Designing a nanobody against ribosomal protein uS8

The target is uS8, a protein of the small ribosomal subunit, from the Parcubacteria group. The site considered here spans a helix, strands and nearby loops.

Target sequence: MHDPIADMLISIKNAGNAGKSTAVVPFSKMKETIATVLFQNGFIASYAKKGKKVVKTLELGIAFDGKQPRVANVARVSKPSKRVYIKAAEIKLVKNGYGLLVLSTPKGVMTGAEARKAQVGGEALFKIW

Starting nanobody: QVQLVESGGGMVQPGGSLRLSCAASGFTSKNYADSWVRRAPGKGPEWVSYISYDGDEKIYADSVKGRFTISRDNAKNTLYLQMNSLKPEDTALYYCARLAFRRRRARVYWGQGTQVTVSS

Predicted complex (target, then binder):
Amino acid sequence: MHDPIADMLISIKNAGNAGKSTAVVPFSKMKETIATVLFQNGFIASYAKKGKKVVKTLELGIAFDGKQPRVANVARVSKPSKRVYIKAAEIKLVKNGYGLLVLSTPKGVMTGAEARKAQVGGEALFKIW
Amino acid sequence: QVQLVESGGGMVQPGGSLRLSCAASGFTSKNYADSWVRRAPGKGPEWVSYISYDGDEKIYADSVKGRFTISRDNAKNTLYLQMNSLKPEDTALYYCARLAFRRRRARVYWGQGTQVTVSS
């Protein structure tokens, strides 16, 4: 509960390991923004806001390479209890490019590669591979 | 070289129907998951529908459920979106997107898009 981003990432990993086609998490704009980045980079297969007026969820389609889930593991970098900021020059590949670093920057939520190209640093949210 | 080419867009009145096609070529792996994604004027991408690599699972955004049907003909390497009961809010540039893997790296390939305009 104290870390909704970590909860979302764990839900994706767990759904994949269980062979489930979807993971459902409580909706937020931040989670939707993260889901867009993950979808565009092939880490999830779909994302859809679901639910009625008061209670909304985000349904995340799990990406599979055949029967193997795309997401092998996740690592939270910045936590609510300890924020981690990095400069553009400090951004490194995740798993030799197999994985992804996601940052929150002044220019929006983006990948490490995008942040490096835009020469912006930000809060390092998580790694996913 | 891989390529995705959408077709079947056009202008239609509210309540009308269109069938979009996405012809795929140059893909070497059979493990693809396909989506339709749309972008309305001034808005970001909105995922519309998904079909799994084996075709066993189809998922729809709530905004189109019951009106749109995704399908795929693997012999023709073609993805379809049947759009019924169209509404003005369905007006958008519609893209097909293919999630494909090579050496466990995922890549999403996009077509150029086909315009759907629903107006009275």

All structures and binding effects here are computed, and only experiments could confirm them. Numbering runs sequentially along each chain rather than by an antibody scheme, and residues belong to the nanobody unless marked as the target's. Each variant is made from the incumbent, the best design so far, beginning with the starting nanobody, which has no reliable placement on the target.

1. Problem: Neither R104 nor A106, both in CDR3, has a known partner. What does R104N/A106Q do? Solution: It underperforms in silico and is dropped. Trading a charge and a methyl group for two amides leaves the placement uncertain, with no contacts to explain the loss.

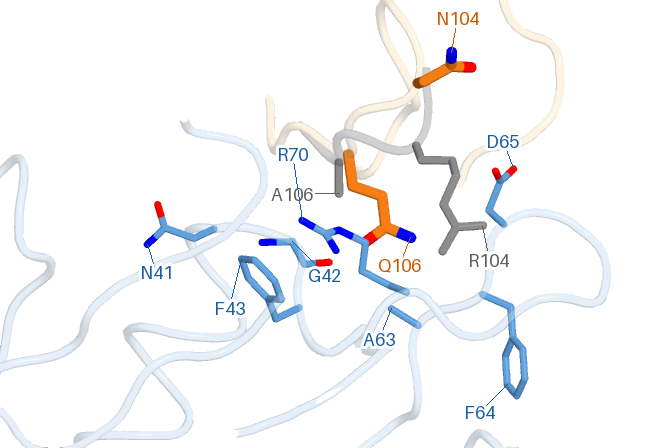
R104N/A106Q is shown with old side chains in gray, new ones in orange, and target residues including N41, D65 and R70 in blue. Dashes in these pictures mark polar contacts in a single prediction; the text counts only contacts that most of the models share.

2. Problem: S35Q/I59R lengthens a CDR1 serine and puts a charge in place of a hydrophobic CDR2 residue, neither with established contacts. How does it fare? Solution: Predicted affinity decreases, so the incumbent stays. The nanobody remains unplaced, and the cause is unclear.

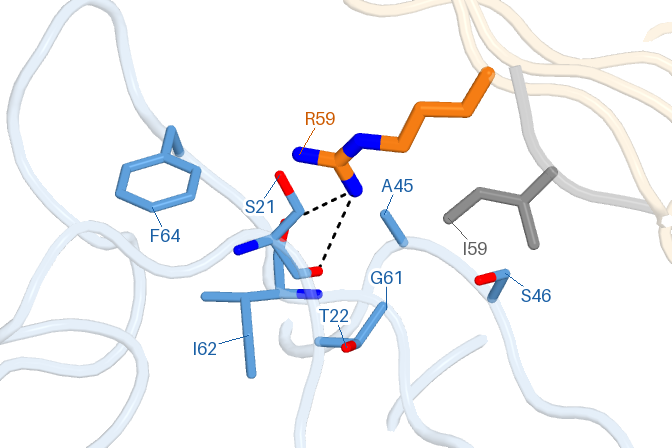
I59R is shown with target residues including A45, S46 and F64.

3. Problem: What if S35A/Y50M removes the hydroxyl from S35 and replaces a CDR2 aromatic ring with a flexible thioether, both in undefined surroundings? Solution: The pair is expected to hurt and is discarded. No dependable interface emerges to show why.

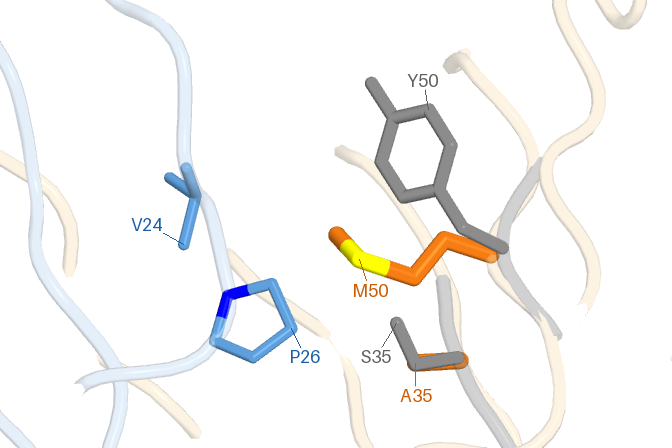
S35A/Y50M appears with target V24 and P26, the old binder overlaid on the new pose.

4. Problem: S35G/A106K removes one side chain and adds a positive charge to CDR3. With no starting contacts as a guide, what would you expect? Solution: The variant underperforms in silico, again without a settled position, and neither swap is kept.

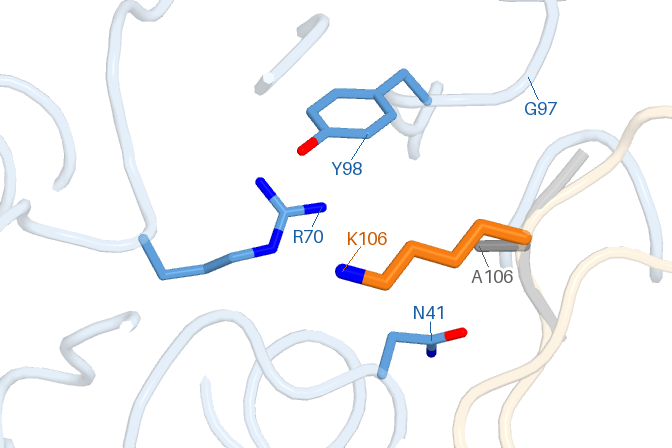
A106K appears with target N41, R70, G97 and Y98, the old binder overlaid on the new pose.

5. Problem: L99A/R105V shortens two CDR3 side chains whose partners are unknown. Which way does the prediction move? Solution: Predicted affinity decreases, and the incumbent stands. The docking is too uncertain to blame either the lost bulk or the lost charge.

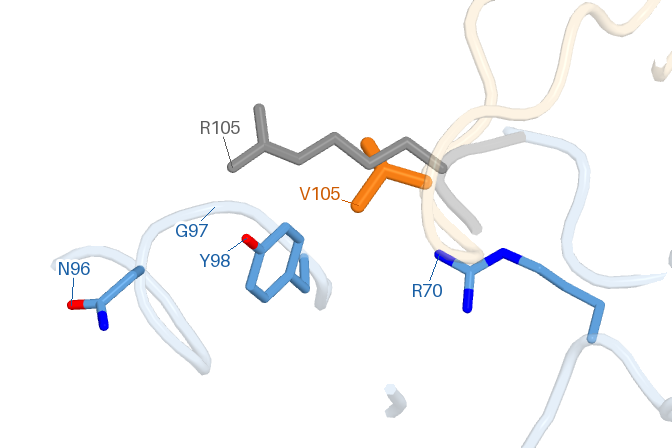
R105V is drawn with target R70, N96, G97 and Y98.

6. Problem: What happens when N31L/S35L turns two polar CDR1 residues, with no assigned contacts, into leucines? Solution: These swaps are expected to hurt and are set aside. The added hydrophobic surface produces no trustworthy interface.

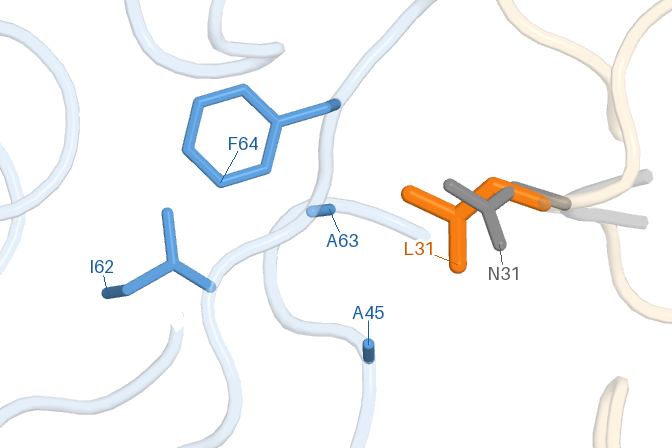
N31L appears with target A45, I62, A63 and F64, the old binder overlaid on the new pose.

7. Problem: Y53K/F101I replaces aromatic rings in CDR2 and CDR3, neither yet located against the target. What follows? Solution: It underperforms in silico, leaving the starting design as incumbent. There are no reliable contacts to interpret, and the two effects cannot be separated.

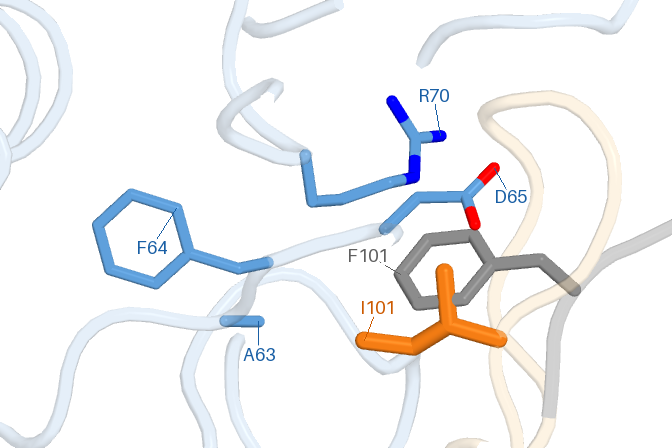
F101I is drawn with target A63, F64, D65 and R70.

8. Problem: A33S/V108M adds a hydroxyl in CDR1 and lengthens a hydrophobic side chain in CDR3, where the old residues have no defined partners. What is the effect? Solution: Predicted affinity increases, and this variant becomes the incumbent. The nanobody now has a credible placement, with M108 against target F39 and S33 just grazing target A45. Flexible methionine fits well against aromatic rings, so it may anchor the nanobody on the helix, though its effect is not isolated.

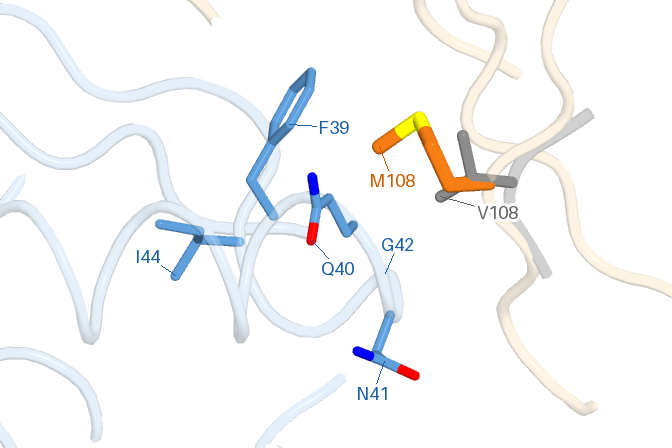
V108M is shown with target residues including F39, Q40 and I44.

9. Problem: K30 in CDR1 makes no lasting contact, while Y50 rests on target strand residues A45 and S46. How does K30S/Y50F compare? Solution: It outperforms the incumbent in silico, and both swaps carry forward. F50 keeps the same partners and S30 still has none. The tyrosine hydroxyl seems dispensable, but the contacts do not explain the gain.

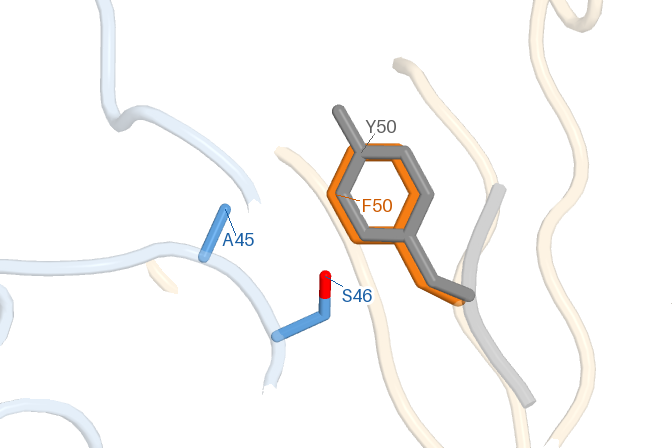
Y50F is drawn with target A45 and S46.

10. Problem: F50 lies against target A45 and S46, and A106 against target G42 and R70. What does F50R/A106G do? Solution: The pair is expected to help and is adopted. R50 preserves the packing and adds a hydrogen bond to target S46, while G106 only brushes target N41, G42 and R70. Arginine's long stem and polar tip may suit this strand, or glycine may let CDR3 settle more comfortably.

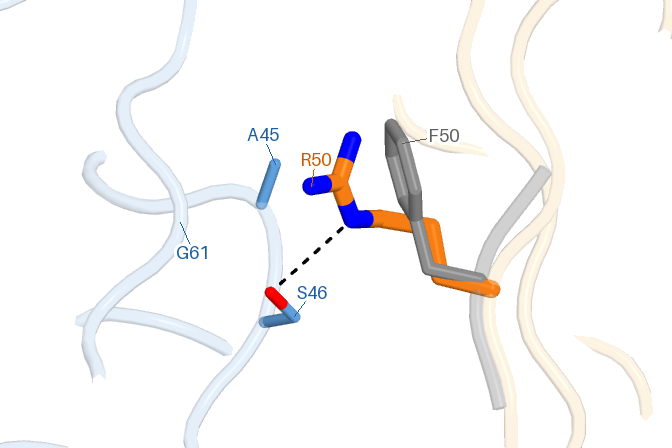
F50R is drawn with target A45, S46 and G61.

11. Problem: R50 touches target A45 and hydrogen-bonds to target S46, while M108 meets target F39. What comes of R50Y/M108L? Solution: Predicted affinity decreases sharply, and the incumbent is retained. The variant has no reliable placement. Since tyrosine at 50 is compatible with docking in variant 8, suspicion falls on branched leucine, which may fit target F39 less well than methionine. Losing the arginine could also contribute.

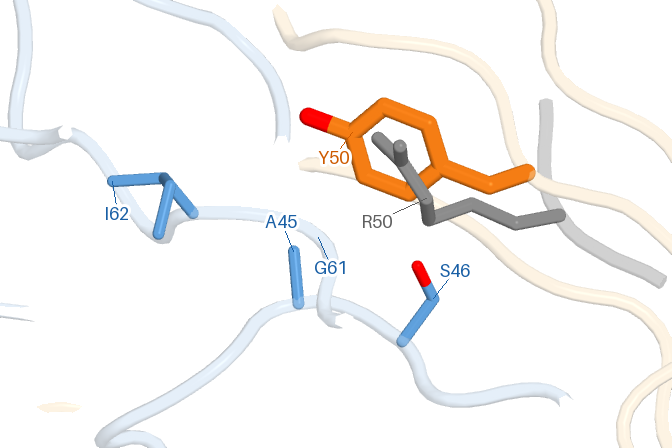
R50Y is drawn with target A45, S46, G61 and I62.

12. Problem: N31 contacts and hydrogen-bonds to target D65, and F101 sits against target loop residues F64, D65 and R70. How does N31Q/F101Y fare? Solution: It underperforms in silico by a wide margin and is rejected. Q31 loses the bond and merely skims target G66, while Y101 keeps the same neighbors. The longer amide may be poorly positioned, or the new hydroxyl may be costly to bury.

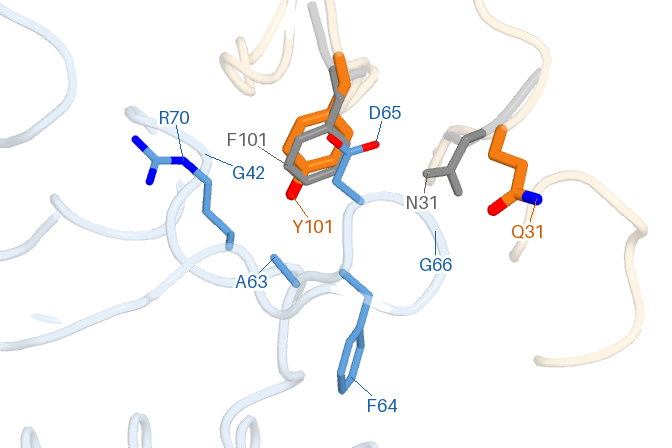
N31Q/F101Y is shown with target residues including F64, D65, G66 and R70.

13. Problem: Y53 has no persistent partner, and F101 still meets target F64, D65 and R70. What about Y53Q/F101I? Solution: Predicted affinity increases, giving a new incumbent. Q53 also lacks a steady partner, while I101 lies against target A63, F64 and D65. Elsewhere, framework P45 meets target T36, framework D62 forms a backbone-to-backbone hydrogen bond with target K49, and R104 gains a backbone hydrogen bond to target D65. R50 loses its bond to target S46. The smaller isoleucine may let the nanobody reseat, but F101I also appears in unsuccessful variant 7, so any benefit probably depends on the accompanying residues.

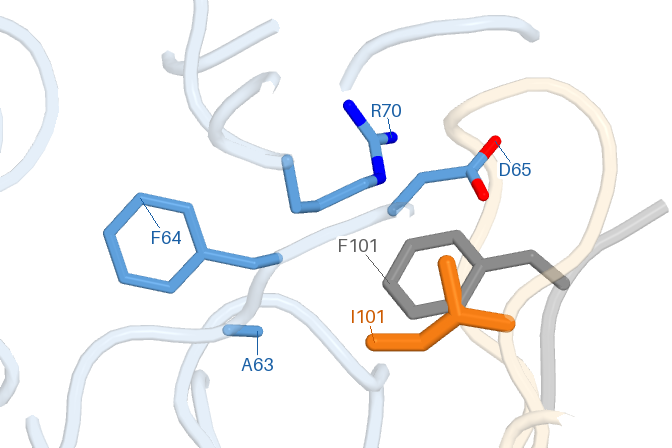
F101I is shown beside target A63, F64, D65 and R70.

14. Problem: Neither S52 nor E57 in CDR2 consistently touches the target. What does S52N/E57K change? Solution: It is expected to hurt and is not kept. The new residues make no steady contact either, so the interface offers no explanation. Altered loop shape or net charge might be responsible.

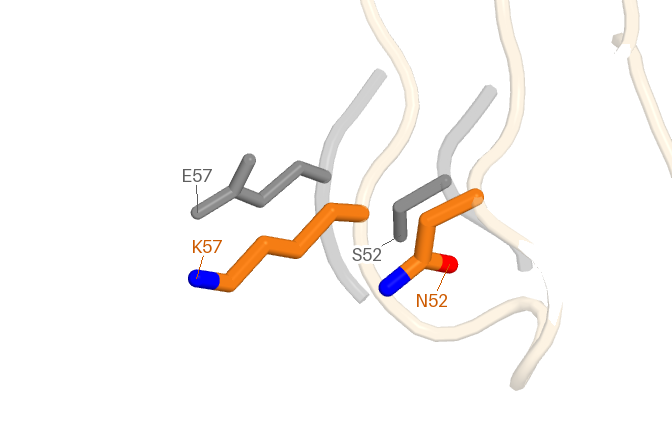
S52N/E57K is shown with no target residue near enough to draw.

15. Problem: L99 rests on target G42 and A45. R104 makes backbone hydrogen bonds with target D65, R70 and Y98, lies against target D65 and Q68, and also hydrogen-bonds to the latter. What results from L99N/R104W? Solution: Predicted affinity decreases steeply, and the incumbent holds. The docking becomes unreliable. Asparagine probably replaces leucine's nonpolar packing poorly, and rigid tryptophan may not fit where arginine does, but either swap could dominate.

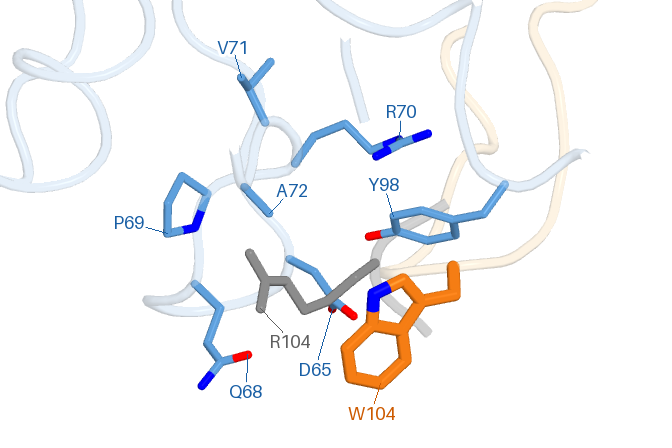
R104W appears with target residues including D65, Q68, R70 and Y98, the variant overlaid on the earlier pose.

The best design is variant 13, which carries K30S/A33S/Y50R/Y53Q/F101I/A106G/V108M. It far outperforms the starting nanobody in silico and has a confidently modelled interface.

Final sequence: QVQLVESGGGMVQPGGSLRLSCAASGFTSSNYSDSWVRRAPGKGPEWVSRISQDGDEKIYADSVKGRFTISRDNAKNTLYLQMNSLKPEDTALYYCARLAIRRRRGRMYWGQGTQVTVSS

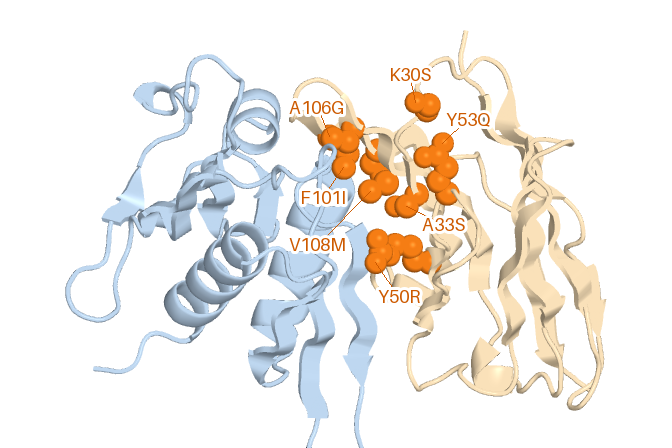
The final complex shows the target in pale blue and the nanobody in pale orange, with side chains that differ from the start as orange spheres.

What does this target want from a binder? The predictions favor a largely hydrophobic cradle for target F39, built from S35, V37, W47, M108 and W110. Around target A45, they favor nonpolar L99 and a side chain at 50 long enough to pack, here arginine, whose hydrogen bond appears optional. Framework D62 adds backbone pairing with target K49.

At the target's loops, the favored design places compact, hydrophobic I101 against target A63 to D65 and keeps glycine at 106. R103 and R104 hydrogen-bond to target D65, R104 also to target Q68, and R105 to the backbone of target G97.

Because the swaps come in pairs, the cautions do too. The predictions most strongly disfavor polar 99 with bulky aromatic 104, tyrosine at 50 with leucine at 108, and a longer amide at 31 with tyrosine at 101.